Mutating a nanobody against an HxlR-type helix-turn-helix protein

The target is an HTH hxlR-type domain-containing protein, possibly just one domain of it: MAMLSHMPRRSYDQYCAVARALDAVGERWSLLIVRELLDGPRRYTDLHADLPGVSTDILATRLKQLEGEGVVERRKLERPANAVVYQLTERGLRLRRVVDALGAWGLDDLGEPRPTDAVREHWVTGGPSVAPTG

The starting binder is a 122-residue nanobody (VHH): QVQLQESGGGLVQAGGSLRLSCAASGNTSSIYLYGWYRQAPGKEREFVASILTKGGAVYADSVKGRFTISRDNAKNTVYLQMNSLKPEDTAVYYCAVKDLKRGDYFGGFDYWGQGTQVTVSS

Here is the predicted structure of the unmutated complex.
Amino acid sequence: MAMLSHMPRRSYDQYCAVARALDAVGERWSLLIVRELLDGPRRYTDLHADLPGVSTDILATRLKQLEGEGVVERRKLERPANAVVYQLTERGLRLRRVVDALGAWGLDDLGEPRPTDAVREHWVTGGPSVAPTG
Amino acid sequence: QVQLQESGGGLVQAGGSLRLSCAASGNTSSIYLYGWYRQAPGKEREFVASILTKGGAVYADSVKGRFTISRDNAKNTVYLQMNSLKPEDTAVYYCAVKDLKRGDYFGGFDYWGQGTQVTVSS
Repeated sequence: MAMLSHMPRRSYDQYCAVARALDAVGERWSLLIVRELLDGPRRYTDLHADLPGVSTDILATRLKQLEGEGVVERRKLERPANAVVYQLTERGLRLRRVVDALGAWGLDDLGEPRPTDAVREHWVTGGPSVAPTG
Repeated sequence: QVQLQESGGGLVQAGGSLRLSCAASGNTSSIYLYGWYRQAPGKEREFVASILTKGGAVYADSVKGRFTISRDNAKNTVYLQMNSLKPEDTAVYYCAVKDLKRGDYFGGFDYWGQGTQVTVSS
């Protein structure tokens, strides 16, 4: 039994691949962060803007956790940009199928947009489509 | 595989209305999202509207309040009612669908129609 004030490993301690996956990406916001990085690297501020409702403290904590799990990596762009971006590692990119399955599973609950819902086109339509040739 | 047939395009004066239709045929049982895109000459294709087969619609900001997407699931058909048309709405309009059999929920649209021309004269 883990104490609430004392959860240093963030583990279910179960010899189970699902439990291991949840140890790595099962925190609130973690898989939504993965969702936003599926199409390439993002600066922190752009990532934060597409995760409405997350505090800066929580986002920073989740990114650090995901880095420690080898899911996300931080990369400093060379001059002249000098910007830090976050991107999925190869291990992280394999979560695409997990995020796709969650979307497919959750589709039945999507319903009509509520007045308080944030909306982004890419959440509904997905990534870029093959452009029609005319 | 799915085939899409658009109709209803044409020439209309600014301020006028058109209604586009898109009928899906073939293996349609796993379609879950219809979409409309448009492409003006020299511009990139842009999103117009989408509607879930079992849910609501989403619109591009440039068309909100003027365009309405709707569907008739029994006919596997999606519609785009376009009111208060402006010359900048001139484009080829494409119907598209997403299909659960592809397994890529966050991928792009899986099947596309041939497009129908909408021309809005000033």

Numbering runs sequentially along each chain, with no antibody scheme. All the structures here are modeled, so read every effect on binding as a prediction, not a measurement.

The site includes a helical stretch of the target from about V99 to L110, the loop after it, and a second helical patch around E121 to T125. The binder's CDR3 lies against the first stretch, with Y105 on target D100 and G103, and F106 on target R35, L38, V99 and W123. Binder Y32 and L100 both touch target L107. In CDR2, L52 meets target L110, and G56 forms a backbone hydrogen bond with target G111. Binder L33, F47, V58, K98 and F109 cover the second patch, while other framework residues reach the target's tail.

1. The first mutant combines G103N, D104R and G108Y in CDR3, and its predicted binding is worse than the starting design's. Position 103 only grazes target D100 before and after. R104 removes an acid from beside that same aspartate but forms no salt bridge, and Y108 settles on target V130. Binder G107 gains a backbone hydrogen bond to target G126, while F106 loses its own to target G127 and W112 leaves target S129. The loop seems to sit differently, though no single mutation can be blamed.

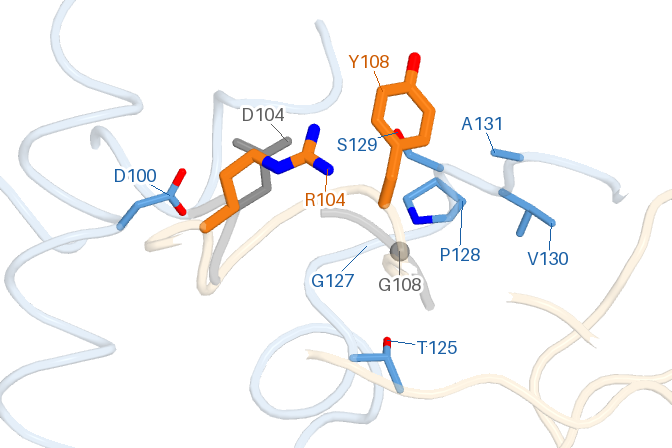
G108Y and D104R near target D100, T125 and G127 to A131, with old side chains gray, new ones orange and target residues blue. Only one of the repeated predictions is pictured each time, with dashes for its possible hydrogen bonds; the discussion ignores those that don't recur across predictions.

2. Against the starting design, G55V loses on predicted affinity. This CDR2 glycine brushes target G111 and E112, whereas valine only brushes E112, and the neighboring backbone bond from binder G56 to target G111 disappears. Glycine permits backbone angles that are awkward for a branched residue, so valine may distort the turn while adding no useful packing.

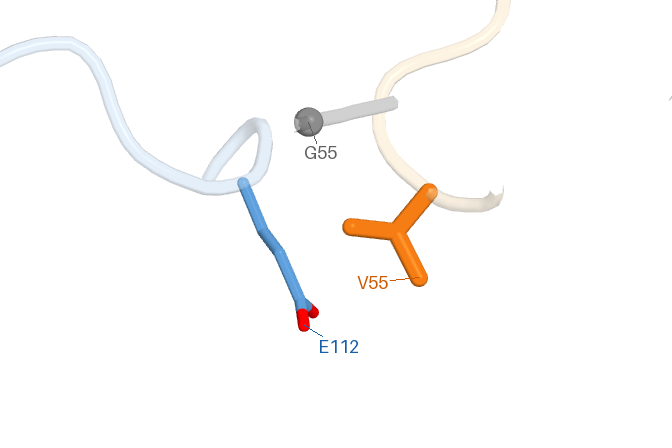
G55V beside target E112, with the old binder laid onto the new pose.

3. The model estimates that S50N diminishes binding. At this CDR2 position, serine and asparagine both make only slight contact with target V124 and T125. What changes is that binder K98 loses its hydrogen bond to the backbone of target T125. The larger side chain may disturb that arrangement without finding a partner of its own.

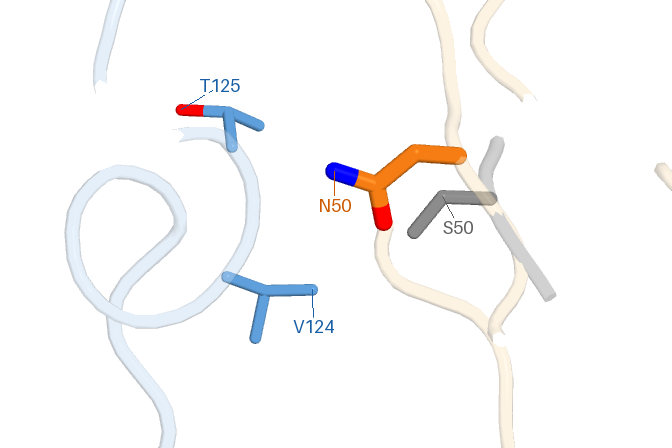
S50N next to target V124 and T125.

4. G107Y is predicted to make the binder much less potent. The CDR3 glycine skims target T125 to G127, but the tyrosine lies against target R96 instead, and binder W112 loses contact with target S129. An aromatic ring on an arginine can be favorable, so I suspect the cost comes from rearranging the loop to fit it.

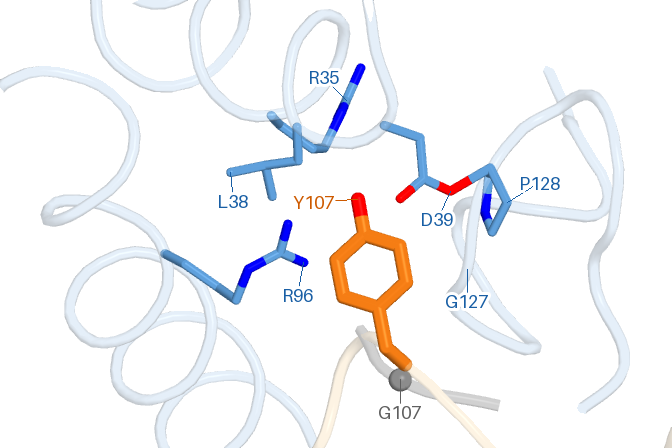
G107Y among target R35, L38, D39, R96, G127 and P128.

5. For F109Y versus the starting design, the computed result is weaker binding. Both rings rest on target T125, so the contacts at this CDR3 position don't explain the drop. One possibility is that the added hydroxyl gives up water without gaining a hydrogen bond.

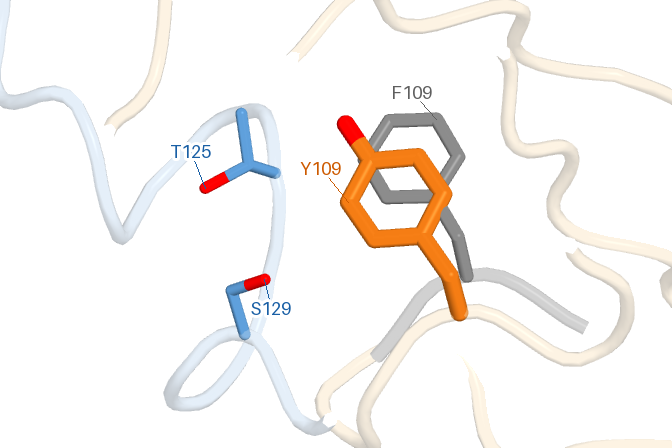
F109Y with target T125 and S129.

6. A57H trails the starting design in predicted affinity. Like alanine, the CDR2 histidine makes only glancing contact with target E112 and P113. Binder K54 gains a salt bridge to target D108, but the G56 backbone bond to target G111 goes. The turn appears to shift, and the new charge pair evidently isn't enough to compensate.

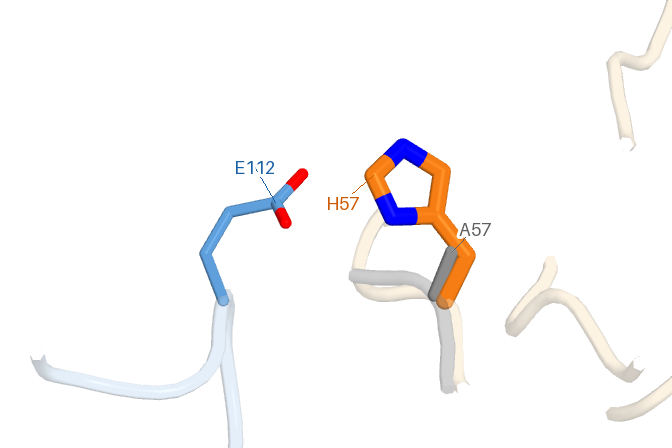
A57H beside target E112.

7. With K54S and G55R in CDR2 plus F106Y in CDR3, the model estimates a large drop in binding. It finds no reliable placement, so there are no new contacts to read. Beforehand, K54 has no steady partner, G55 skims the target's loop, and F106 sits among target R35, L38, V99 and W123. Crowding the turn or putting a hydroxyl into that largely hydrophobic patch could each hurt, but this mutant can't separate them.

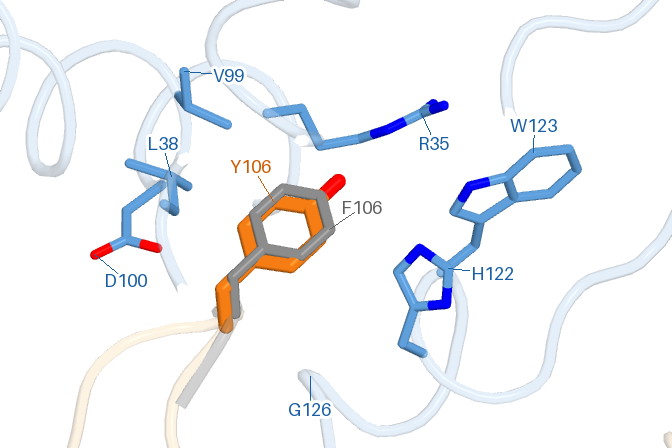
F106Y with target R35, L38, V99, D100 and W123.

8. A57F in CDR2, together with L100V and Y105L in CDR3, leaves the binder far less potent in the prediction. Again the complex is too uncertain to interpret. The mutations add bulk beside target E112 and P113, shorten the side chain touching target L107, and remove the ring lying over target D100 and G103. Any of these might contribute.

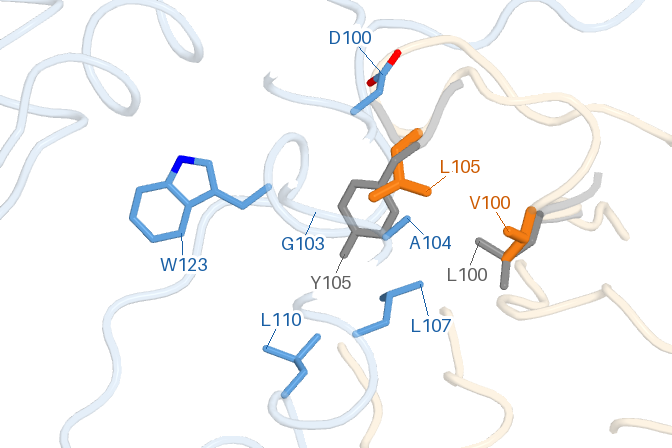
Y105L and L100V near target D100, G103, A104 and L107.

9. For Y32D in CDR1 with D104E and Y105R in CDR3, computed binding is far worse than the starting design's, and no trustworthy pose emerges. Charged side chains replace the rings on target L107 and G103, while position 104 stays acidic near target D100. Losing that nonpolar coverage is a plausible cause, though the individual effects are unknown.

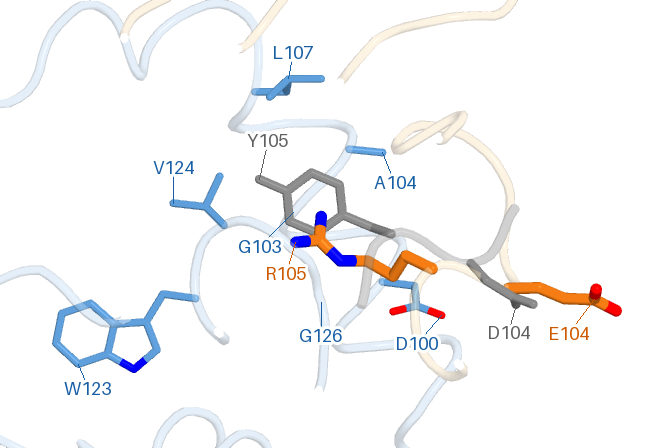
Y105R and D104E near target D100, G103, A104 and L107.

10. Against the starting design, D104L roughly ties on predicted affinity. The like-charge pairing with target D100 is gone, and the leucine contacts target G103 and A104 while its backbone bonds to D100. Binder Y105 moves off target G103 toward L38, R96 and V99, and binder F106 loses target R35 and V99. It looks as though the CDR3 residues trade places with little net gain. The starting design remains the best design so far.

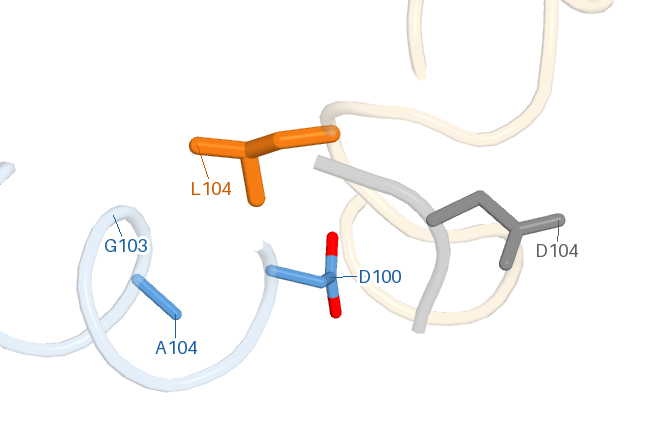
D104L against target D100, G103 and A104.

11. The model estimates that L52Y boosts binding. The CDR2 leucine reaches only target L110, whereas tyrosine spans target L107, L110 and V124. Binder K98 also gains a hydrogen bond to the backbone of target V124, and binder L100 picks up target A104. The backbone bonds from binder G56 to target G111 and from binder F106 to target G127 are lost, so neither is indispensable. Covering more hydrophobic surface probably outweighs them. This becomes the best design so far.

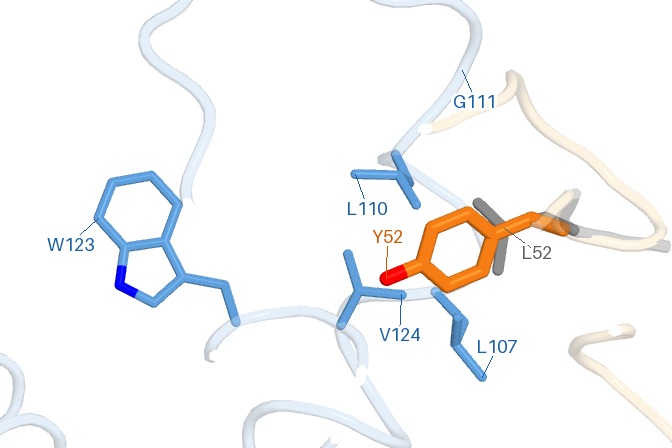
L52Y with target L107, L110, G111, W123 and V124.

12. Y52D is expected to make the binder much less potent than the best design so far. Aspartate hardly reaches target L110 and gives up L107 and V124, while binder F106 loses target L38. A short, charged side chain is a poor match for this greasy surface. Across aspartate, leucine and tyrosine, predicted binding tracks how much of the patch gets covered, and Y52 stays.

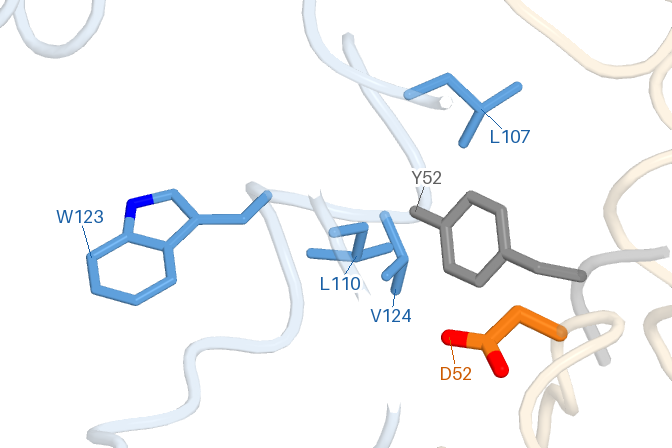
Y52D facing target L107, L110, W123 and V124.

13. For G56V versus the best design so far, the prediction is far weaker binding. The CDR2 glycine lies lightly against target G111 to P113, and with valine the model can't place the binder convincingly. As at position 55, the turn may need glycine's flexibility or small size, though there is no dependable structure to confirm it.

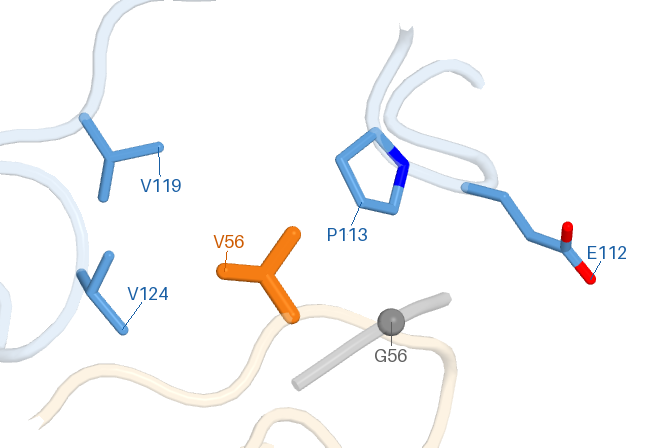
G56V near target E112, P113, V119 and V124.

14. Combining Y32F in CDR1 with F106L and D110A in CDR3 beats the best design so far on predicted affinity. F32 keeps the contact with target L107, which evidently needs no hydroxyl. L106 leaves target R35 and L38 and fits against R96, V99 and D100, keeping the backbone bond to D100. Position 110 has no steady target contact either way. Salt bridges appear from binder K54 to target D108 and from binder D104 to target R96, and the G56 bond to target G111 returns. Meanwhile, binder L100 comes off target A104 and L107, and binder K98 off target T125. The credit belongs to the set, and all three mutations carry forward.

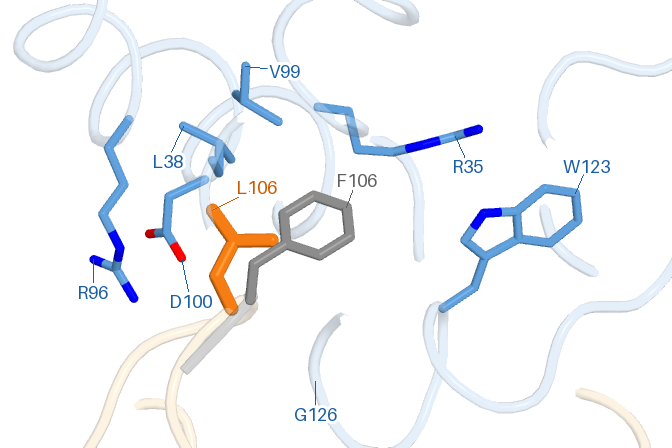
F106L among target R35, L38, R96, V99, D100 and W123.

15. The model estimates that D104G improves binding over that triple mutant. The aspartate pairs with target R96 but also presses against the like-charged target D100. Glycine gives up the salt bridge and only grazes D100, and binder L100 regains target A104 and L107. Charge relief may help, but D104L also removes the acid and merely ties, albeit in an earlier background. My reading is that small size or flexibility matters too, letting the loop settle on the helix. This is now the best design so far.

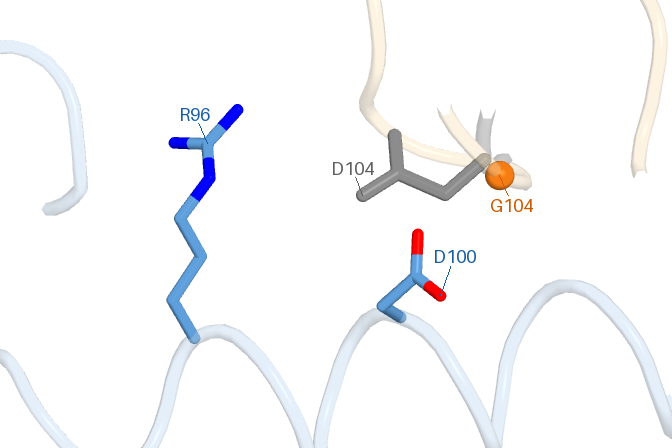
D104G beside target R96 and D100.

16. S50M in CDR2, with Y105L and L106E in CDR3, makes the binder far less potent by prediction. M50 packs against target V124 and T125, where serine only brushes V124, but the pose shifts and binder F47 loses V124. L105 retains target G103, A104 and L107, keeping its backbone bond to D100 but not the packing there. E106 loses target R96 and lies against L38, V99 and D100. An acid beside hydrophobic residues and another acid is a reasonable suspect, but it isn't tested alone.

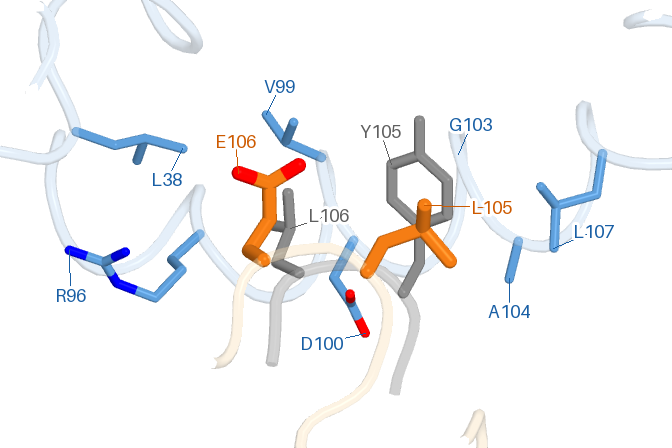
L106E and Y105L with target L38, R96, V99, D100, G103, A104 and L107.

The overall best is mutant 15, which carries Y32F, L52Y, D104G, F106L and D110A. Its predicted binding is far better than the starting design's, and its interface is modeled with confidence.

Its sequence is: QVQLQESGGGLVQAGGSLRLSCAASGNTSSIFLYGWYRQAPGKEREFVASIYTKGGAVYADSVKGRFTISRDNAKNTVYLQMNSLKPEDTAVYYCAVKDLKRGGYLGGFAYWGQGTQVTVSS

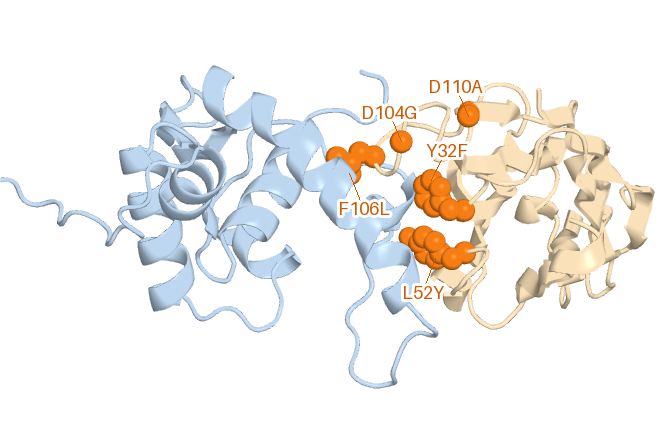
The whole final complex, with the target pale blue, the binder pale orange and side chains that differ from the start as orange spheres.

For this target, the predictions favor broad hydrophobic coverage along the helix from R96 to L110. The clearest case is a large aromatic at binder position 52, over target L107 and L110. Binder F32 and L100 add nonpolar contact around target L107, while Y105 and a hydrophobic residue at 106 lie along the helix and hydrogen-bond through their backbones to target D100. Glycine is the favored choice at 104. On the second patch, binder F47 and V58 cover target V124 and its surroundings, and K98 bonds to the target's backbone. Binder K54 pairs with target D108, although a new salt bridge alone doesn't guarantee a predicted gain.

The predictions also favor keeping the binder's glycines at 55, 56 and 107, small residues at 50 and 57, and phenylalanine at 109. They argue against an acid at 52 and, less directly because those mutations come in groups, against charges at 32, 105 and 106.